The target was the toxin CcdB: MARFDIYPNPIEPDRADFPFVLEIQSDLLYQFAERVCVPLARPGAFPGMTARFNPAIVVSHHTVHLHPLGIAVFLQSELRQSCNSAKAQMLEIETALDMLLRGY

The starting design was an 85-residue minibinder: SRDLLLEWARDGVRLARTSKSDAELRRGLRRATEEFIRAFREQAAEPGSALTPADTEEVVSIFERNFEKNLDKFKLLRRNIRARQ

Structure prediction before any mutation:
């Protein structure tokens, strides 16, 4: 389990619009059972989606969008086998998160 | 600099671990949410911020609207933590 790993969304009713969650917590926090995640949205999952607040990432040839304001915490045991990783897009993800979290 | 969204999430975890009632969790999450909003506005107003005032208030509005959904997620987390004990 590593930062930027992608999991099926543990909240089944949410999967139609938010099929995955992205782990954003640093690797140094893996001693805790709780994992901080951001949902990944299908294009058009909700009105008002913008490139500024919902930057795109590519997962296995599909485009999904970060939804940082949908941030959630799951137990490690609720996260099924990782289905992908966004680590190759780490700089883009961190830039988008920093814009929303820190204003830079 | 501060990672405000992660700080808010960690507060929610602490509340899920420690709160003794839904009312206590709601009160704690309300306080954490208000602190996020206050700090977010302050950071967004700093020189060099990429956020316009309109962007800032849109984020605040979304976070306020999400309060009940966020509360439900932390109630679920609390239940799941207790089921493991």
């Amino acid at each position: 389990m590593a930062r930027f790993d992608i999991y099926p969304n543990p909240i089944e009713p949410d999967r139609a619009d938010f099929p995955f969650v992205l782990e954003i917590q640093s690797d140094l926090l893996y001693q805790f059972a709780e994992r901080v995640c951001v949902p990944l949205a299908r294009p058009g999952a909700f009105p008002g989606m913008t490139a500024r607040f919902n930057p795109a990432i590519v997962v296995s040839h599909h485009t999904v969008h970060l939804h940082p304001l949908g941030i959630a915490v799951f137990l490690q045991s609720e996260l099924r086998q990782s289905c992908n990783s966004a680590k190759a897009q780490m700089l883009e993800i961190e830039t988008a998160l920093d814009m929303l979290l820190r204003g830079y | 600099s501060r990672d405000l969204l992660l700080e808010w999430a960690r507060d929610g975890v602490r509340l899920a671990r420690t709160s003794k009632s839904d009312a206590e969790l709601r009160r704690g999450l309300r306080r954490a949410t208000e602190e996020f909003i206050r700090a977010f506005r302050e950071q967004a107003a700093e020189p060099g911020s990429a956020l316009t005032p309109a962007d800032t208030e849109e984020v605040v509005s979304i976070f306020e609207r999400n309060f009940e959904k966020n509360l439900d997620k932390f109630k679920l987390l609390r239940r799941n933590i207790r089921a493991r004990q």

All structures and binding outcomes described here were computed, and none was measured by experiment.

The first mutant carried L5E. In helix 1 of the binder, L5 lay against target P68, I71 and L101. The predicted verdict was far worse binding, and the starting design remained the parent sequence, the basis for further edits. The mutant could not be placed on the target with confidence. Most likely, the nonpolar patch offered nothing to repay the cost of burying a charged glutamate.

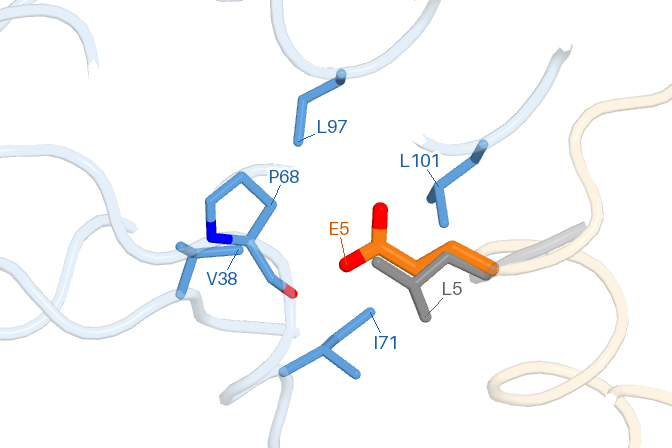
The L5E edit is shown with the old side chain gray, the new one orange, and target V38, P68, I71, L97 and L101 blue. Each close-up shows one of several predicted models, with close polar atoms joined by dashes; only those that persist from model to model count as bonds in the text.

E58Y changed a helix 3 glutamate that had no consistent contact with the target. With this edit included, the binder was expected to outbind the parent sequence, and the mutant took its place. Y58 rested against target F53 and hydrogen-bonded to the backbone of target G48, while binder S49 lost its bond to the backbone of target G103. Tyrosine probably suited the site by supplying both a ring for packing and a hydroxyl for bonding.

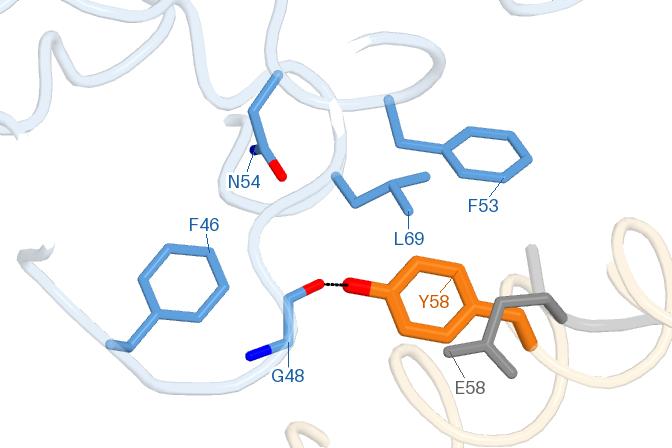
E58Y is shown with target F46, G48, F53 and L69.

L76R replaced a helix 3 leucine that also lacked a regular target partner. Built from the parent sequence, this mutant was modelled as the stronger binder, and the edit was carried forward. R76 formed a salt bridge with target E78 and lay along target I11, suggesting that both its charged tip and its aliphatic stem were useful. Elsewhere, binder S1 met target Y104, and binder Q43 lost its hydrogen bond to the backbone of target L101.

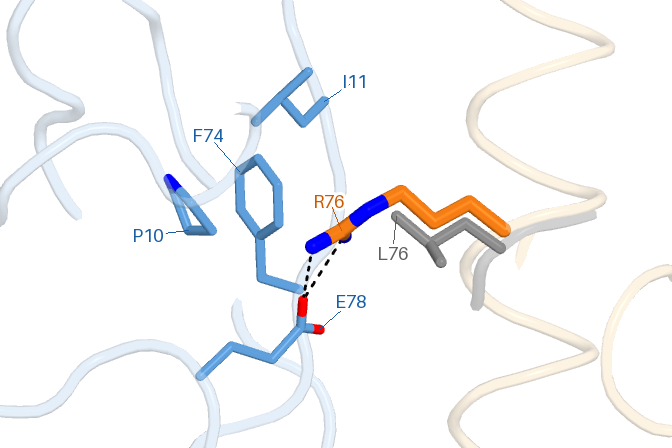
L76R is shown with target P10, I11, F74 and E78.

D55Y altered a helix 3 aspartate that touched target R52 and F53, forming a salt bridge with the former. In the model, binding moved neither up nor down appreciably, and the edit was dropped. Y55 packed against target F53 and L100, but the salt bridge disappeared, binder Y58 and V59 left F53, and Y58 lost its hydrogen bond. The new ring may simply have competed with its neighbors for the same surface.

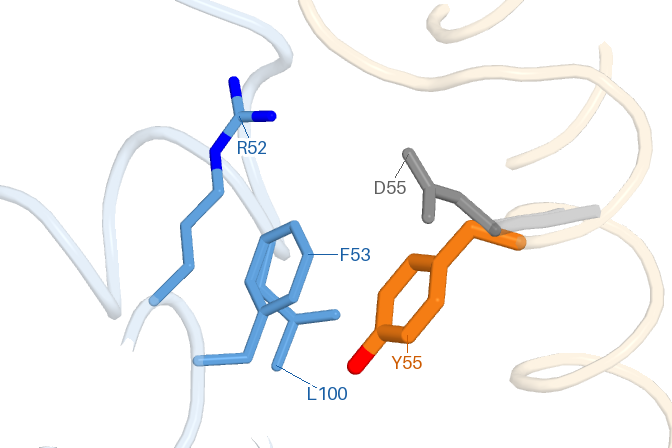
D55Y is shown with target R52, F53 and L100.

I62Y enlarged a helix 3 residue that leaned on target L69. The computed verdict was improved binding, so the edit joined E58Y/L76R in the parent sequence. Y62 retained the contact with L69 and reached target H67, both packing against it and hydrogen-bonding to it. The gain plausibly came from adding a polar interaction without surrendering the hydrophobic one.

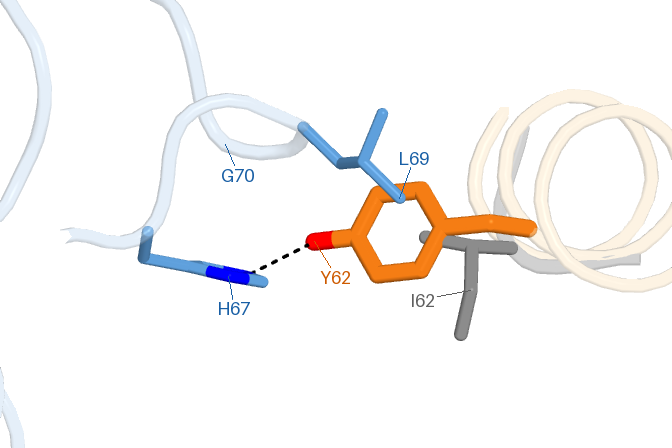
I62Y is shown with target H67, L69 and G70.

A50I fell in a binder loop, where A50 made a backbone-to-backbone hydrogen bond with target G103. With isoleucine present, the binder was predicted to track the parent sequence closely, and alanine stayed. I50 kept that bond, added one from its backbone to target R52, and touched target M99 and G103. These contacts did not explain the lack of benefit.

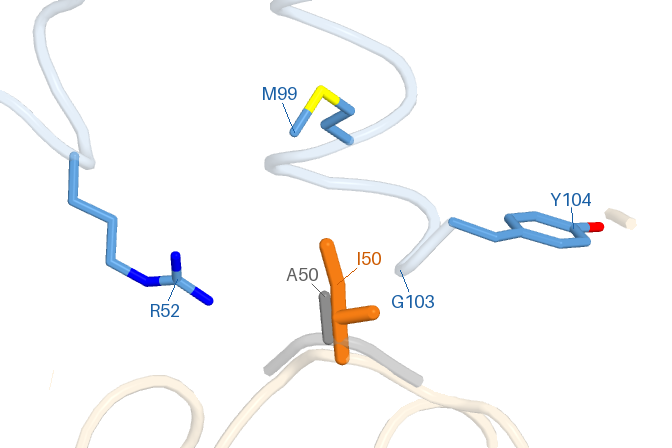
A50I is shown with target R52, M99, G103 and Y104.

V59W replaced a helix 3 valine seated against target F53 and L69. Compared with the parent sequence, the mutant was predicted to be the weaker binder and was discarded. W59 kept both partners and reached target L100, but nearby contacts shifted: binder Y58 moved its hydrogen bond from the backbone of target G48 to that of P47, and binder L51 traded target G103 for F53. The indole was probably too bulky to fit without disturbing its neighbors.

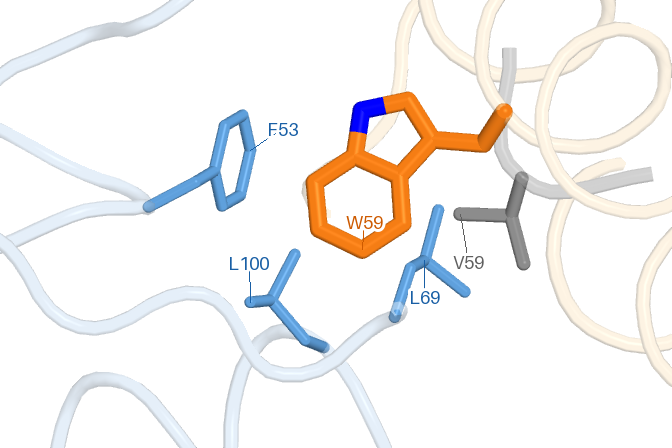
V59W is shown with target F53, L69 and L100.

R17S shortened the helix 1 arginine that formed a salt bridge with target E34. Modelled binding neither rose nor fell to speak of, and the parent sequence stood. S17 touched target F32, as did binder I81. Either the salt bridge contributed little or the new packing offset its loss.

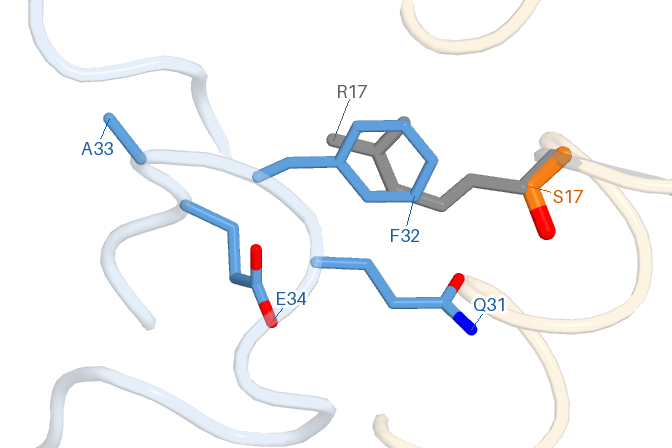
R17S is shown with target Q31, F32, A33 and E34.

R10D reversed the charge of a helix 1 residue that only grazed target L29. The predicted verdict was steady binding, and the edit was not retained. D10 lay against target L28 instead. Tolerance of either charge suggested a peripheral position with little electrostatic role.

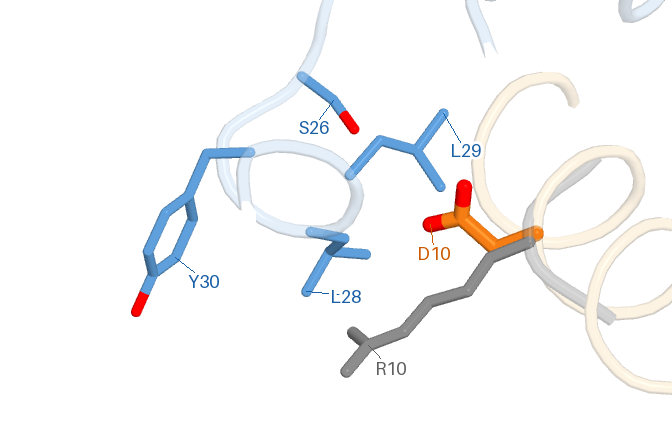
R10D is shown with target S26, L28, L29 and Y30.

K73N exchanged a helix 3 lysine that rested on target I11. With this edit, the binder was expected to keep pace with the parent sequence, which was left unchanged. N73 merely brushed target I11 and A72, and binder R76 also lost contact with I11. A new salt bridge between binder K69 and target D14 may have helped compensate.

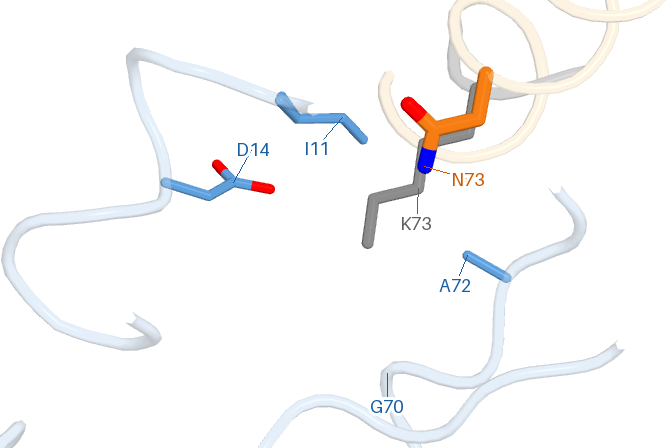
K73N is shown with target I11, D14, G70 and A72.

A50W returned to the loop alanine whose backbone bonded to target G103. The resulting mutant was modelled as neither stronger nor weaker than the parent sequence and was set aside. W50 preserved the bond and spread over target M99, G103 and Y104. Since alanine, isoleucine and tryptophan fared alike, any contribution from this position probably came through its backbone.

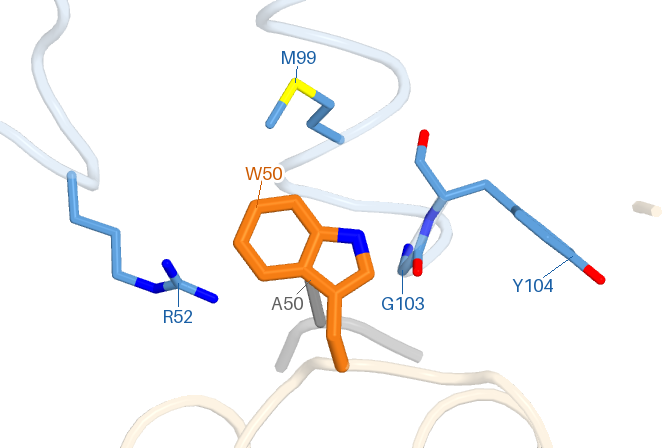
A50W is shown with target R52, M99, G103 and Y104.

S1G removed the side chain of the binder's N-terminal serine, which touched and hydrogen-bonded to target R102. According to the model, binding stayed about level, and serine was kept. G1 bonded through its backbone to target Y104. A flexible chain end could presumably exchange partners at little cost.

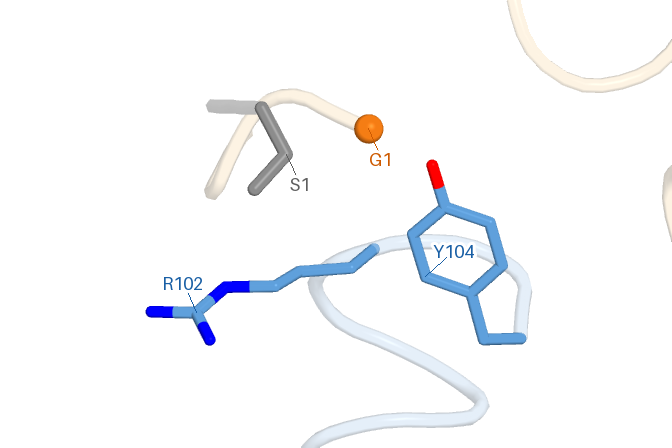
S1G is shown with target R102 and Y104.

F40L trimmed a helix 2 residue that made only glancing contact with target L100. The computed verdict was essentially unchanged binding, and the edit was passed over. L40 had no persistent target contact, so the aromatic ring had apparently added little to the interface.

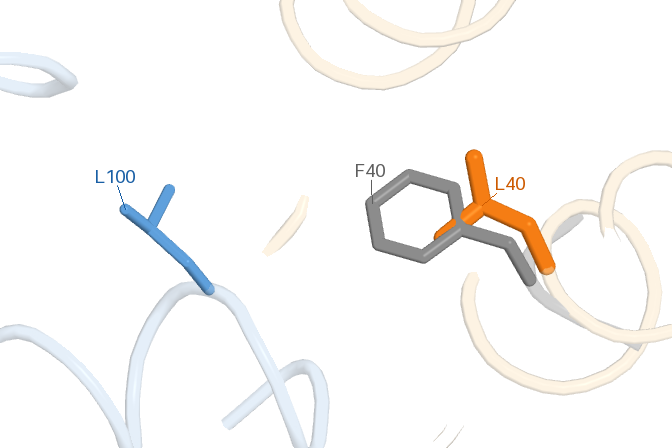
F40L is shown with target L100.

A9N put an amide in helix 1, where alanine lightly touched target V36, I71 and V73. With asparagine there, the binder was predicted to roughly match the parent sequence, which was retained. N9 packed against I71, and binder K73 gained a hydrogen bond to the backbone of target G70. Meanwhile, binder V13, K73 and R76 lost contacts with target E34, I11 and P10, respectively. Gains and losses may have cancelled.

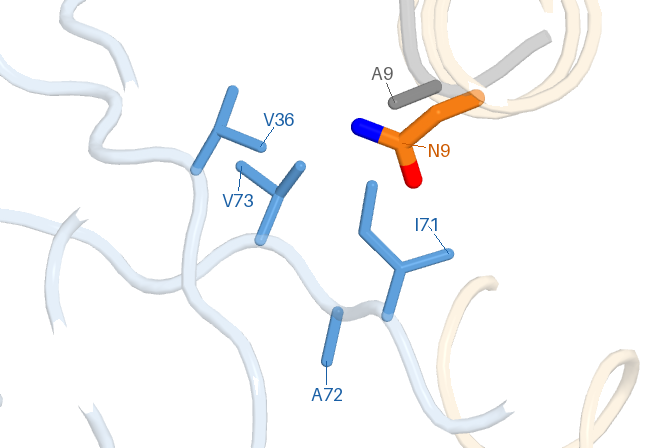
A9N is shown with target V36, I71, A72 and V73.

S1T added a methyl group to the terminal serine that bonded to target R102. This mutant was computed to bind about as well as the parent sequence and was not adopted. T1 rested against target R102 and Y104 without the hydrogen bond. Together with the glycine result, this implied that the serine's bond was dispensable.

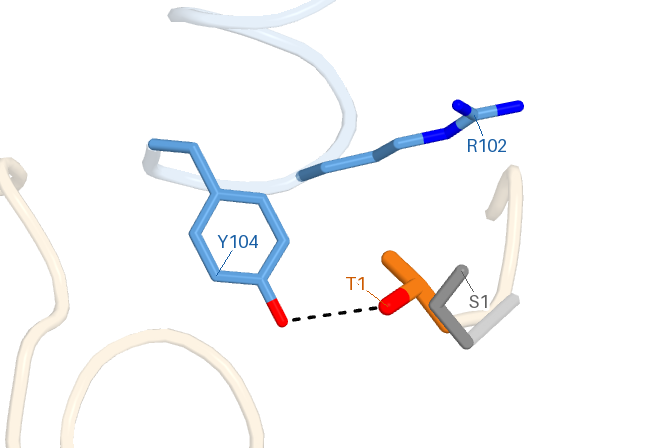
S1T is shown with target R102 and Y104.

W8L replaced a helix 1 tryptophan lying against target I71. Predicted binding showed no clear movement in either direction, and tryptophan stayed. L8 made no lasting target contact, but binder F63 met target L69 and binder K73 bonded to the backbone of target G70. The ring's contact therefore seemed either minor or replaceable.

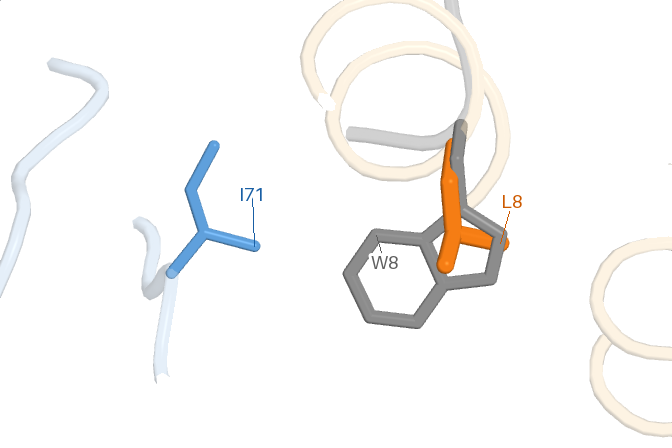
W8L is shown with target I71.

R17H revisited the helix 1 arginine paired with target E34. The modelled verdict was steady binding, leaving the parent sequence in place. H17 packed against E34 and hydrogen-bonded to it. Because serine had also been tolerated, the position probably did not depend on a full positive charge.

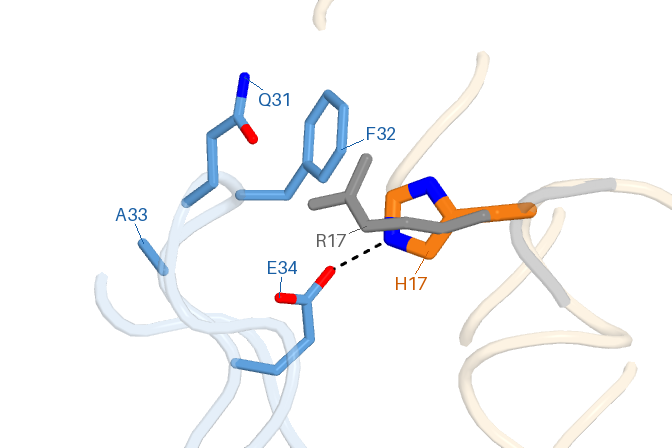
R17H is shown with target Q31, F32, A33 and E34.

R84E reversed a charge near the end of helix 3, where arginine lay against target L75. With glutamate included, the binder was expected to stay close to the parent sequence, and the edit was left out. E84 kept the L75 contact and hydrogen-bonded to target S77. The packing likely relied on the methylene groups that both residues possess.

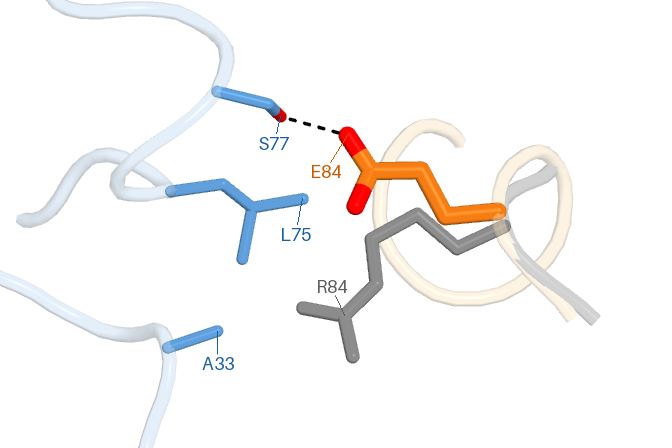
R84E is shown with target A33, L75 and S77.

The best design overall carried E58Y/I62Y/L76R. Its interface was modelled with confidence, and it was predicted to bind far better than the starting design.

Its sequence was: SRDLLLEWARDGVRLARTSKSDAELRRGLRRATEEFIRAFREQAAEPGSALTPADTEYVVSYFERNFEKNLDKFKRLRRNIRARQ

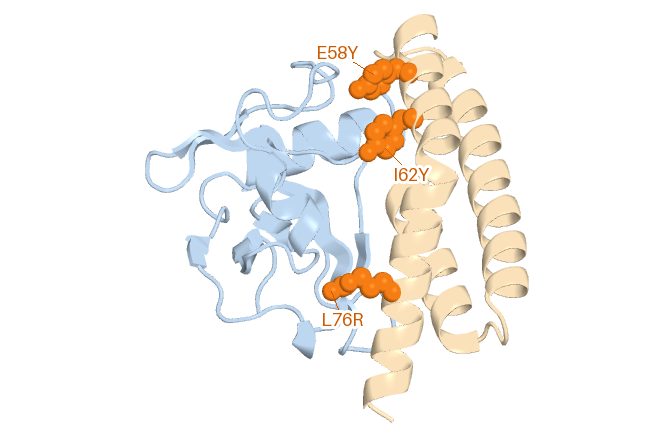
The whole final complex is shown with the target pale blue, the binder pale orange, and the side chains of E58Y/I62Y/L76R as orange spheres.

Against CcdB, the predictions favored a binder that covered nonpolar surface and added polar bonds at its edges. In helix 1, they favored a hydrophobic side chain, here leucine, at position 5 against target I71 and L101. In helix 3, they favored tyrosine at 58 for target F53 and the G48 backbone, tyrosine at 62 for target H67 and L69, and compact valine between them at 59. At 76 they favored a long, positively charged arginine spanning target I11 and E78. Binder L6, V13, F74, L77 and I81 covered the nonpolar surface of target V36, V73 and L75, although no mutant tested their importance.

The edits to avoid, by these predictions, were an acidic residue at binder position 5 and a bulky ring at 59. Binder positions 1, 8, 9, 10, 17, 40, 50, 55, 73 and 84 accepted the substitutions tried without clear gain or loss, so extra contact alone was not enough. The favored edits each combined packing with a hydrogen bond or salt bridge from the new side chain, while leaving the neighboring packing intact.